Student: A lone tryptophan sits on a helix at the binding site of this target, a glyoxalase/fosfomycin resistance/dioxygenase domain-containing protein from Myxococcota.

The target sequence is: MELCLLPVLDPRGAAPFYEQLGFVVVAADDEEVVMERPGLQLVLEKTDALEPDDGKPRLTLRVSLDVLDRVWKRDERDEPTLPGPTLSPEGAFEYRARDPSGNRVRITAPLPEPEGAA

The starting binder, a nanobody, is: QVQLVESGGGLVQPGGSLRLSCAASGFTLSDYDSSWVRQAPGEGFEWVSSITNDGSTYDGDSAKGRFTTSRDDAKNTLYLQMSNLQPEDTGVYYCATYEFYPRSGFKFSWGQGTQVTVSS

Predicted starting complex, target first:
């Protein structure tokens, strides 16, 4: 089980963003929300100020293409000019999302396979 | 209306070279990201390389140092220059484009594939 501690402005308010990425809440109070998905525990820890944005993702997650598409469509609905998903250097789709506090969250999904090609 | 057609495959000896082409019609190739993938007999698909709409390229482990992906916007064509080919490079090579539309989601387009055979 890998552990990731992530500062957020509002732990309870941020939880829905991570639930769409396959996390389930396992414990919560006003100072932190603990969430889990297979192989990873995420602790959303309350902070009054985020660290300065250095352009790097705070978290990188592998998800299904359906999950990546849903996250992008939600963001695109609110801000249609945002850059969409693109190919990653490791041969997958990637989408660079932001959680409600503005943390950079990089999600990746496998490329689809050709149909009828075998 | 969207169509991708691969060509340039064939039989080569080990150490040989081939240039694969992927001619696109019905859309502008440089608006989207593209990849080369391959499938060896009896195996799953392997990502070979990618080129983004802005022209950045990424190579898979099997391609690094040997294969170069490029795009000719005037001809609306994607290329894969392969050198120092080995028997394990044998397979069907496909080009793919990845289109995404705000309300409609992803659309993926594939060519029919072109056979590359590396044998003595």
């Amino acid at each position: 089980m890998e552990l990731c501690l992530l500062p957020v402005l509002d732990p309870r308010g941020a939880a829905p963003f991570y639930e769409q990425l396959g996390f389930v809440v396992v414990a919560a109070d006003d100072e932190e929300v603990v969430m889990e998905r297979p192989g990873l525990q995420l602790v959303l820890e309350k902070t009054d100020a985020l660290e300065p944005d250095d352009g790097k993702p705070r978290l990188t997650l592998r998800v299904s293409l359906d999950v990546l598409d849903r996250v992008w469509k939600r963001d695109e609905r609110d801000e249609p000019t945002l850059p969409g998903p693109t190919l990653s250097p490791e041969g997958a789709f990637e989408y660079r999302a932001r959680d409600p506090s503005g943390n950079r969250v990089r999600i990746t999904a496998p490329l689809p396979e050709p149909e009828g090609a075998a | 209306q969207v169509q991708l057609v691969e060509s340039g495959g064939g039989l080569v000896q080990p150490g040989g070279s081939l240039r694969l082409s992927c001619a696109a019609s019905g859309f502008t190739l440089s608006d989207y990201d593209s990849s080369w993938v391959r499938q060896a007999p009896g195996e799953g698909f392997e990502w070979v390389s990618s080129i983004t709409n802005d022209g950045s390229t990424y190579d898979g482990d099997s391609a690094k140092g040997r294969f170069t992906t490029s795009r000719d916007d005037a001809k609306n064509t994607l290329y894969l220059q392969m050198s120092n080919l080995q028997p394990e490079d044998t397979g069907v090579y496909y080009c793919a484009t990845y289109e995404f539309y705000p309300r409609s989601g992803f659309k993926f387009s594939w060519g029919q594939g072109t056979q590359v055979t590396v044998s003595s």

How do they meet?

Tutor: Every structure and binding outcome here is computed, not measured. Numbering runs sequentially along each chain, not by an antibody scheme. The binder's CDR3 loop covers the helix carrying that tryptophan, W72, and reaches the target's strand residues L87 and F93. CDR1 and CDR2 lie near target residues 87 to 89, while framework aromatics meet the target's loops. Each candidate is compared with the reference, the best design so far.

Student: In CDR3, F108 rests against the target's L65, F93 and P112. How does F108W change affinity?

Tutor: It is predicted to stay about the same, so the reference stands. Tryptophan keeps the target's L65 and P112 but loses F93, and the larger ring seems to add nothing useful.

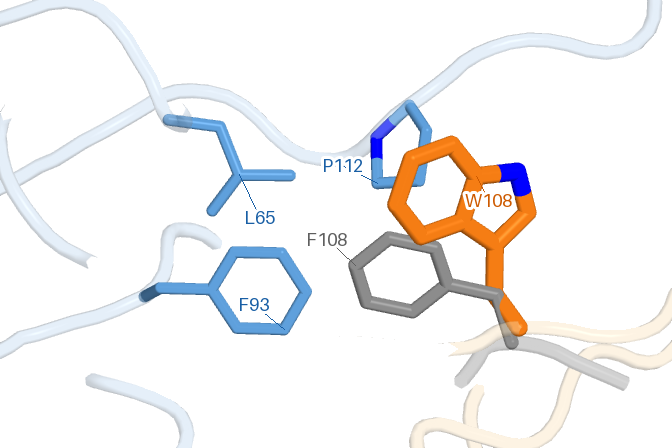
F108W near target L65, F93 and P112, with the old side chain gray, the new one orange and target residues blue. Only one of the repeated predictions is pictured each time, with dashes for its possible hydrogen bonds; the text counts only contacts that most of the models share.

Student: Y101, also in CDR3, only grazes the target's W72. Does Y101L bring stronger binding?

Tutor: No, predicted binding matches the reference, and tyrosine stays. Leucine brushes the target's W72 and K73, probably too lightly to matter.

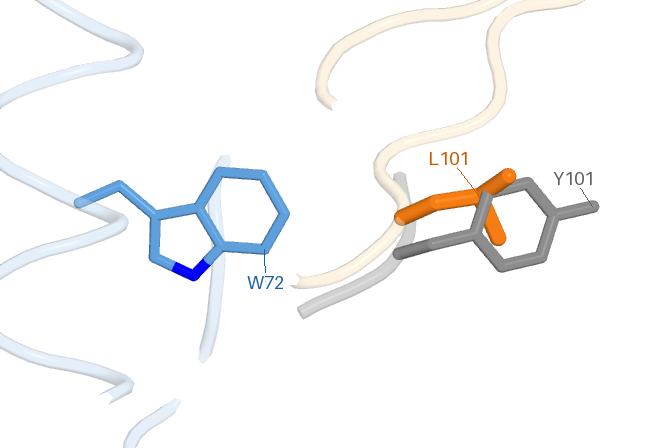
Y101L beside target W72.

Student: S50 in CDR2 just reaches the target's L87. Weaker or stronger with S50T?

Tutor: Weaker, by prediction, so serine stays. Threonine presses against that leucine, but the binder's Y58 loses the target's S88. The added methyl may disturb its neighbours, so a new contact need not be a gain.

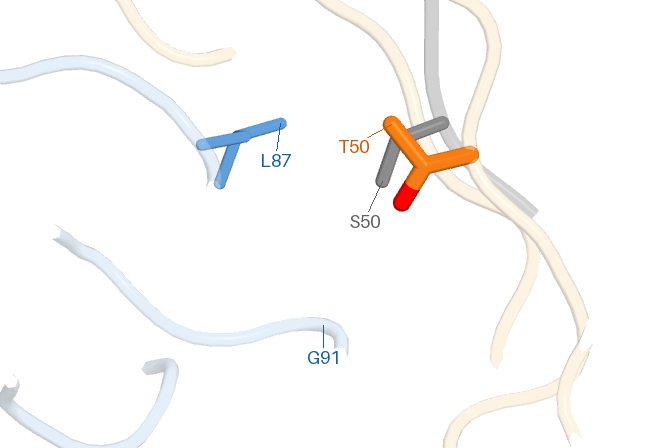
S50T with target L87 and G91.

Student: That Y58, in CDR2, lies against the target's S88 and P89. What does Y58Q do?

Tutor: It weakens modelled binding and is dropped. Glutamine retains only the target's P89. A flat ring probably covers this strand-to-loop junction better than a flexible polar chain.

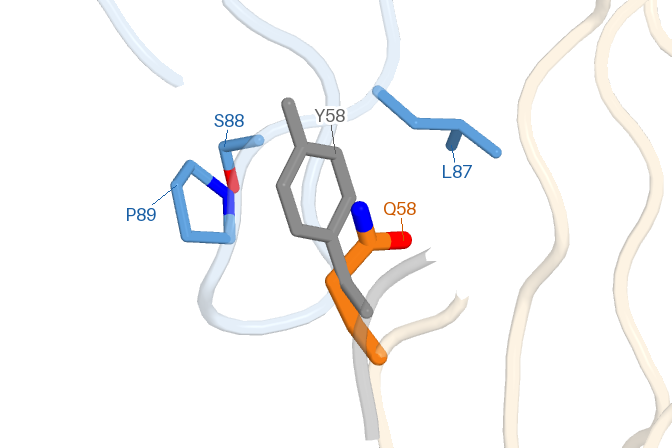
Y58Q with target L87, S88 and P89.

Student: F106 in CDR3 contacts the target's L65, L68, D69 and P85. Is binding diminished with F106I?

Tutor: No, it is predicted to hold level, and the reference stands. Isoleucine touches the target's W72 and P85 and has a backbone hydrogen bond to D69. The new contacts may offset those lost.

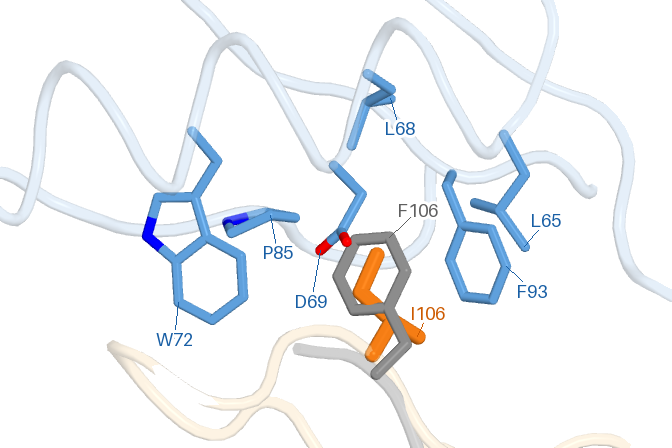
F106I among target L65, L68, D69, W72, P85 and F93.

Student: E99 in CDR3 has no lasting contact with the target. How does E99K change affinity?

Tutor: It raises predicted affinity, and this candidate becomes the reference. Lysine makes no lasting contact either, but the binder's F100 gains the target's L65, L68 and D69, while the binder's F106 releases L68, D69 and P85. The charge reversal may resettle the loop, or suit a target that is acidic overall.

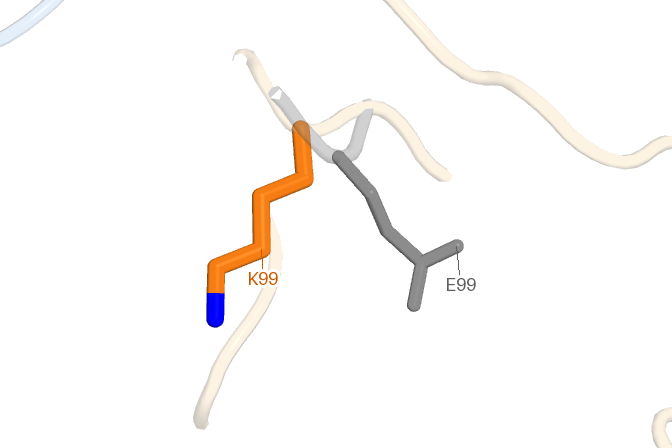
E99K, with no target residue close enough to be drawn.

Student: D33 in CDR1 sits against the target's L87. Does D33M bring stronger binding than the reference?

Tutor: Yes, stronger binding is predicted, and the change is carried forward. Methionine spans the target's T86, L87 and F93, and the binder's S50, T52 and Y58 also close around that leucine. A flexible nonpolar chain likely suits this greasy patch better than a carboxylate, which is costly to take out of water.

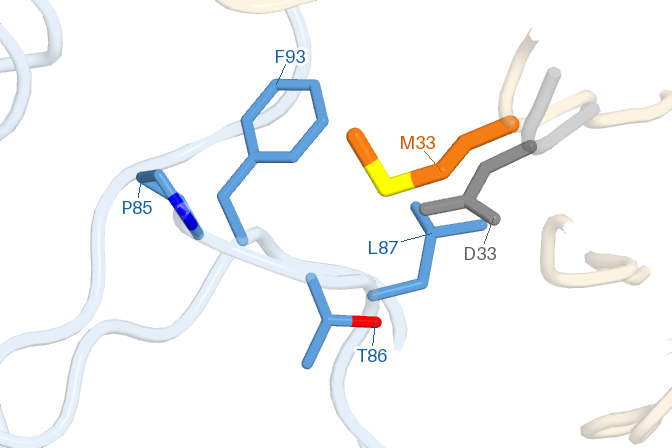
D33M with target P85, T86, L87 and F93.

Student: K107 in CDR3 makes no consistent contact. Weaker or stronger with K107E?

Tutor: Neither, in the predictions, so lysine stays. Glutamate also finds no partner. Nearby contacts shuffle: for example, the binder's Y101 gains a backbone hydrogen bond to the target's K73, while the binder's F106 loses one to D69. Gains and losses may cancel.

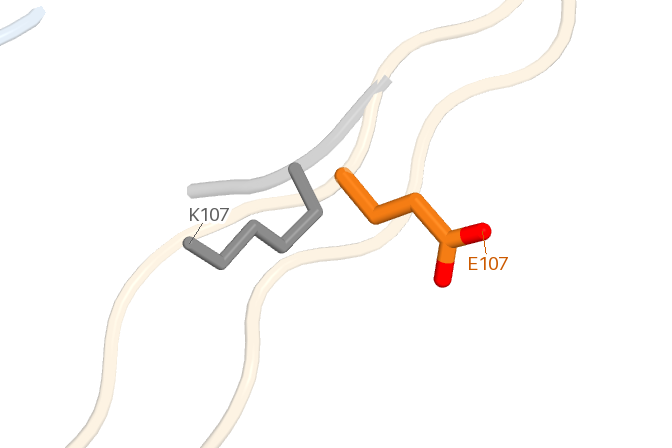
K107E, with no target residue near enough to show.

Student: The binder's Y101 now skims the target's W72 and K73. What does Y101N do?

Tutor: Nothing notable; computed binding holds steady, and the reference stands. Asparagine skims the same pair. The backbone hydrogen bond between binder F106 and target D69 disappears, apparently at little cost.

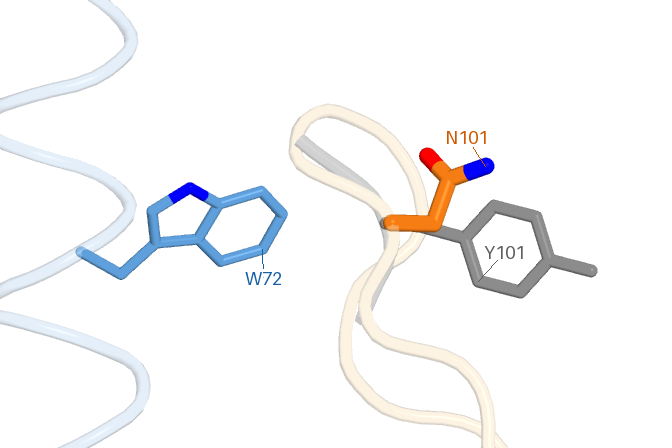
Y101N beside target W72.

Student: From those same light contacts, is binding diminished with Y101F?

Tutor: No, it is expected to be about equal, so tyrosine stays. Phenylalanine brushes the same residues, though the binder's T52 loses the target's L87. The tyrosine hydroxyl seems dispensable.

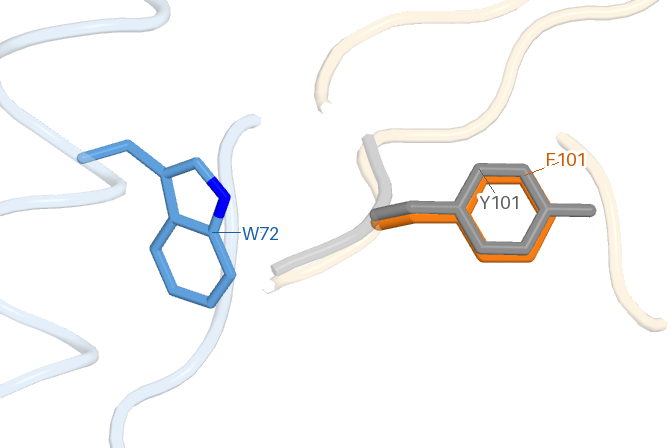
Y101F beside target W72.

Student: Y98 in CDR3 nestles among the target's L87, F93, L111 and P112. How does Y98D change affinity?

Tutor: It lowers predicted affinity sharply and is rejected. This candidate cannot be placed on the target with confidence, so its contacts are unknown. Replacing a large ring with a short charged group probably leaves a gap and puts charge against a hydrophobic surface.

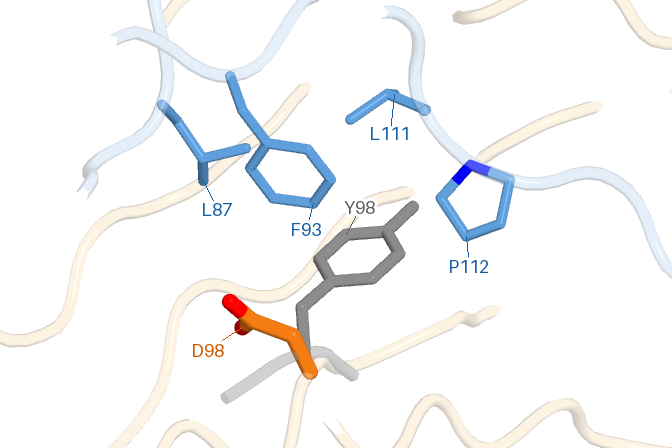
Y98D laid onto the reference's pose, with target L87, F93, L111 and P112.

Student: Back at the binder's Y101, on the fringe of the target's W72 and K73, does Y101D bring stronger binding?

Tutor: No, modelled binding matches the reference, which is kept. Aspartate hardly touches either residue and shows no salt bridge to the lysine. A position this peripheral can probably leave its charge in water.

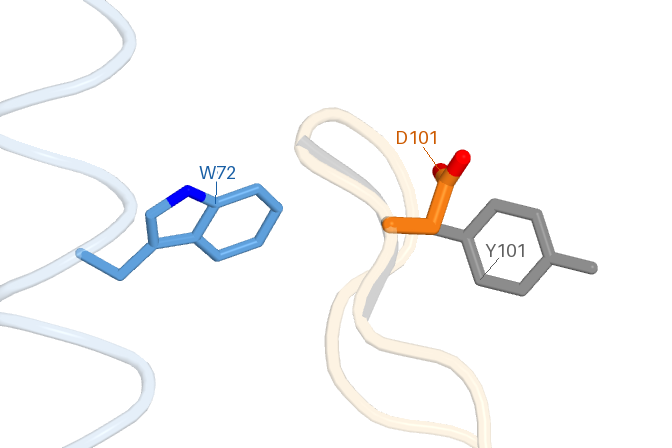
Y101D beside target W72.

Student: G105 in CDR3 lightly touches the target's D69 and K73. Weaker or stronger with G105P?

Tutor: Stronger, by prediction, making this the new reference. Proline has no persistent target contact, but the binder's Y101 and S104 gain backbone hydrogen bonds to the target's K73, while the one from binder F106 to target D69 goes. Proline restricts the backbone far more than glycine and may hold the loop in a shape that fits the helix.

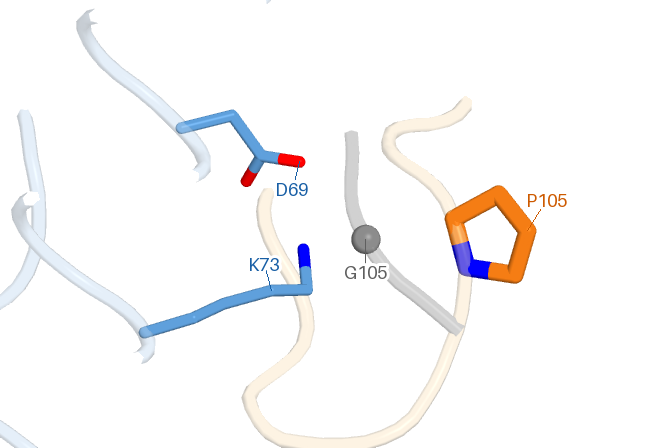
G105P with target D69 and K73.

Student: P102 in CDR3 leans on the target's W72 and E76. What does P102V do?

Tutor: It weakens predicted binding, so proline stays. Valine touches the same residues, so the contacts do not explain the loss. Proline's hold on the backbone may matter.

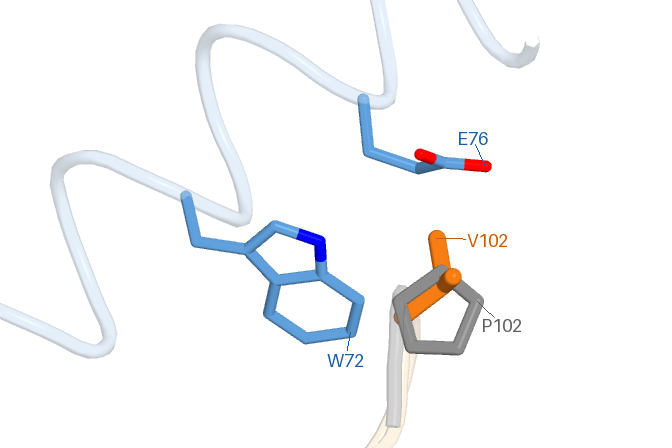
P102V with target W72 and E76.

Student: The binder's Y101 now has that backbone hydrogen bond to the target's K73. Is binding diminished by Y101F in this setting?

Tutor: No, computed binding is much the same, and the reference stands. Phenylalanine keeps the bond, as suits an interaction that needs no hydroxyl.

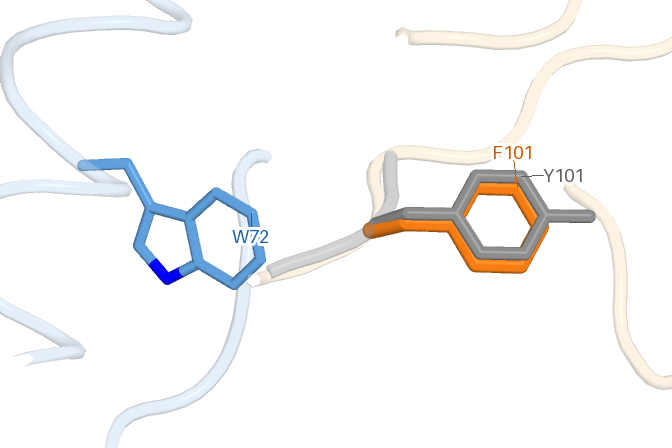
Y101F next to target W72.

Student: With the binder's P102 still against the target's W72 and E76, how does P102L change affinity?

Tutor: It is predicted to lower it, so the change is dropped. Leucine retains both partners, just as valine does. Since both fare worse, the position seems to need proline's ring rather than simply something hydrophobic.

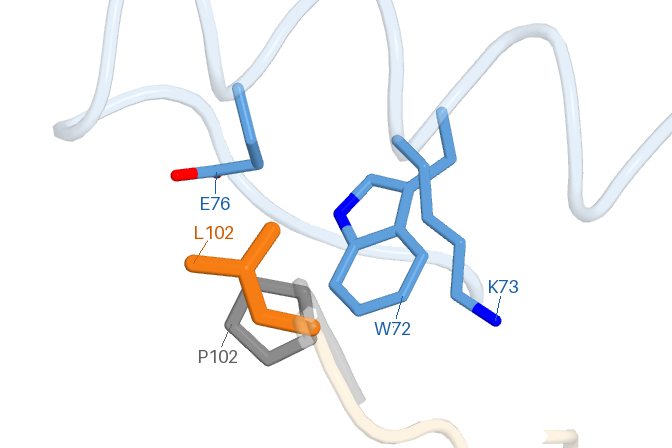
P102L with target W72, K73 and E76.

Student: Which design comes out best overall?

Tutor: The one carrying D33M/E99K/G105P. It is predicted to bind far better than the start, and its interface is modelled with confidence.

Its sequence is: QVQLVESGGGLVQPGGSLRLSCAASGFTLSDYMSSWVRQAPGEGFEWVSSITNDGSTYDGDSAKGRFTTSRDDAKNTLYLQMSNLQPEDTGVYYCATYKFYPRSPFKFSWGQGTQVTVSS

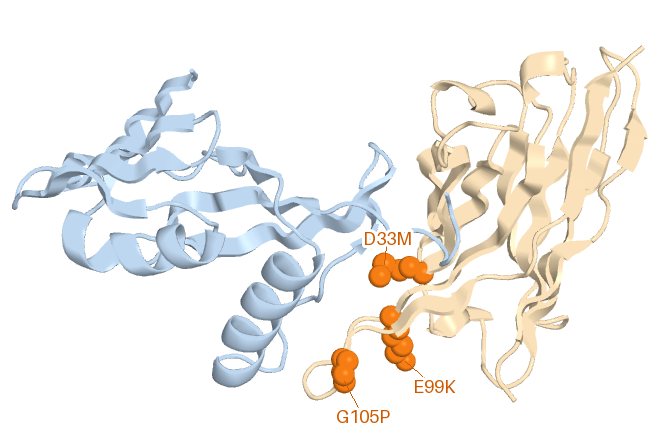
The whole final complex, with the target pale blue, the binder pale orange and the side chains of D33M/E99K/G105P as orange spheres.

Student: What does this target want from a binder?

Tutor: The predictions favor nonpolar cover over the target's L87 and F93, supplied by methionine at binder position 33 and tyrosine at 98. Beside them, they favor a small serine at 50 and an aromatic ring at 58. The binder's framework residues F45, W47 and W110 cover the target's loops, though no candidate tests them.

Along the target's W72 helix, they favor a CDR3 with proline at 102 and 105 and lysine at 99, perhaps all for the loop's shape. The binder's F100 spreads across that helix and its R103 forms a salt bridge with the target's E76, both also untested. Binder position 101 accepts every replacement tried, and 106, 107 and 108 each tolerate the one change tried, without predicted gain.

The predictions argue against threonine at binder position 50, glutamine at 58, valine or leucine at 102, and aspartate facing the hydrophobic patch, whether at 33 or, above all, at 98.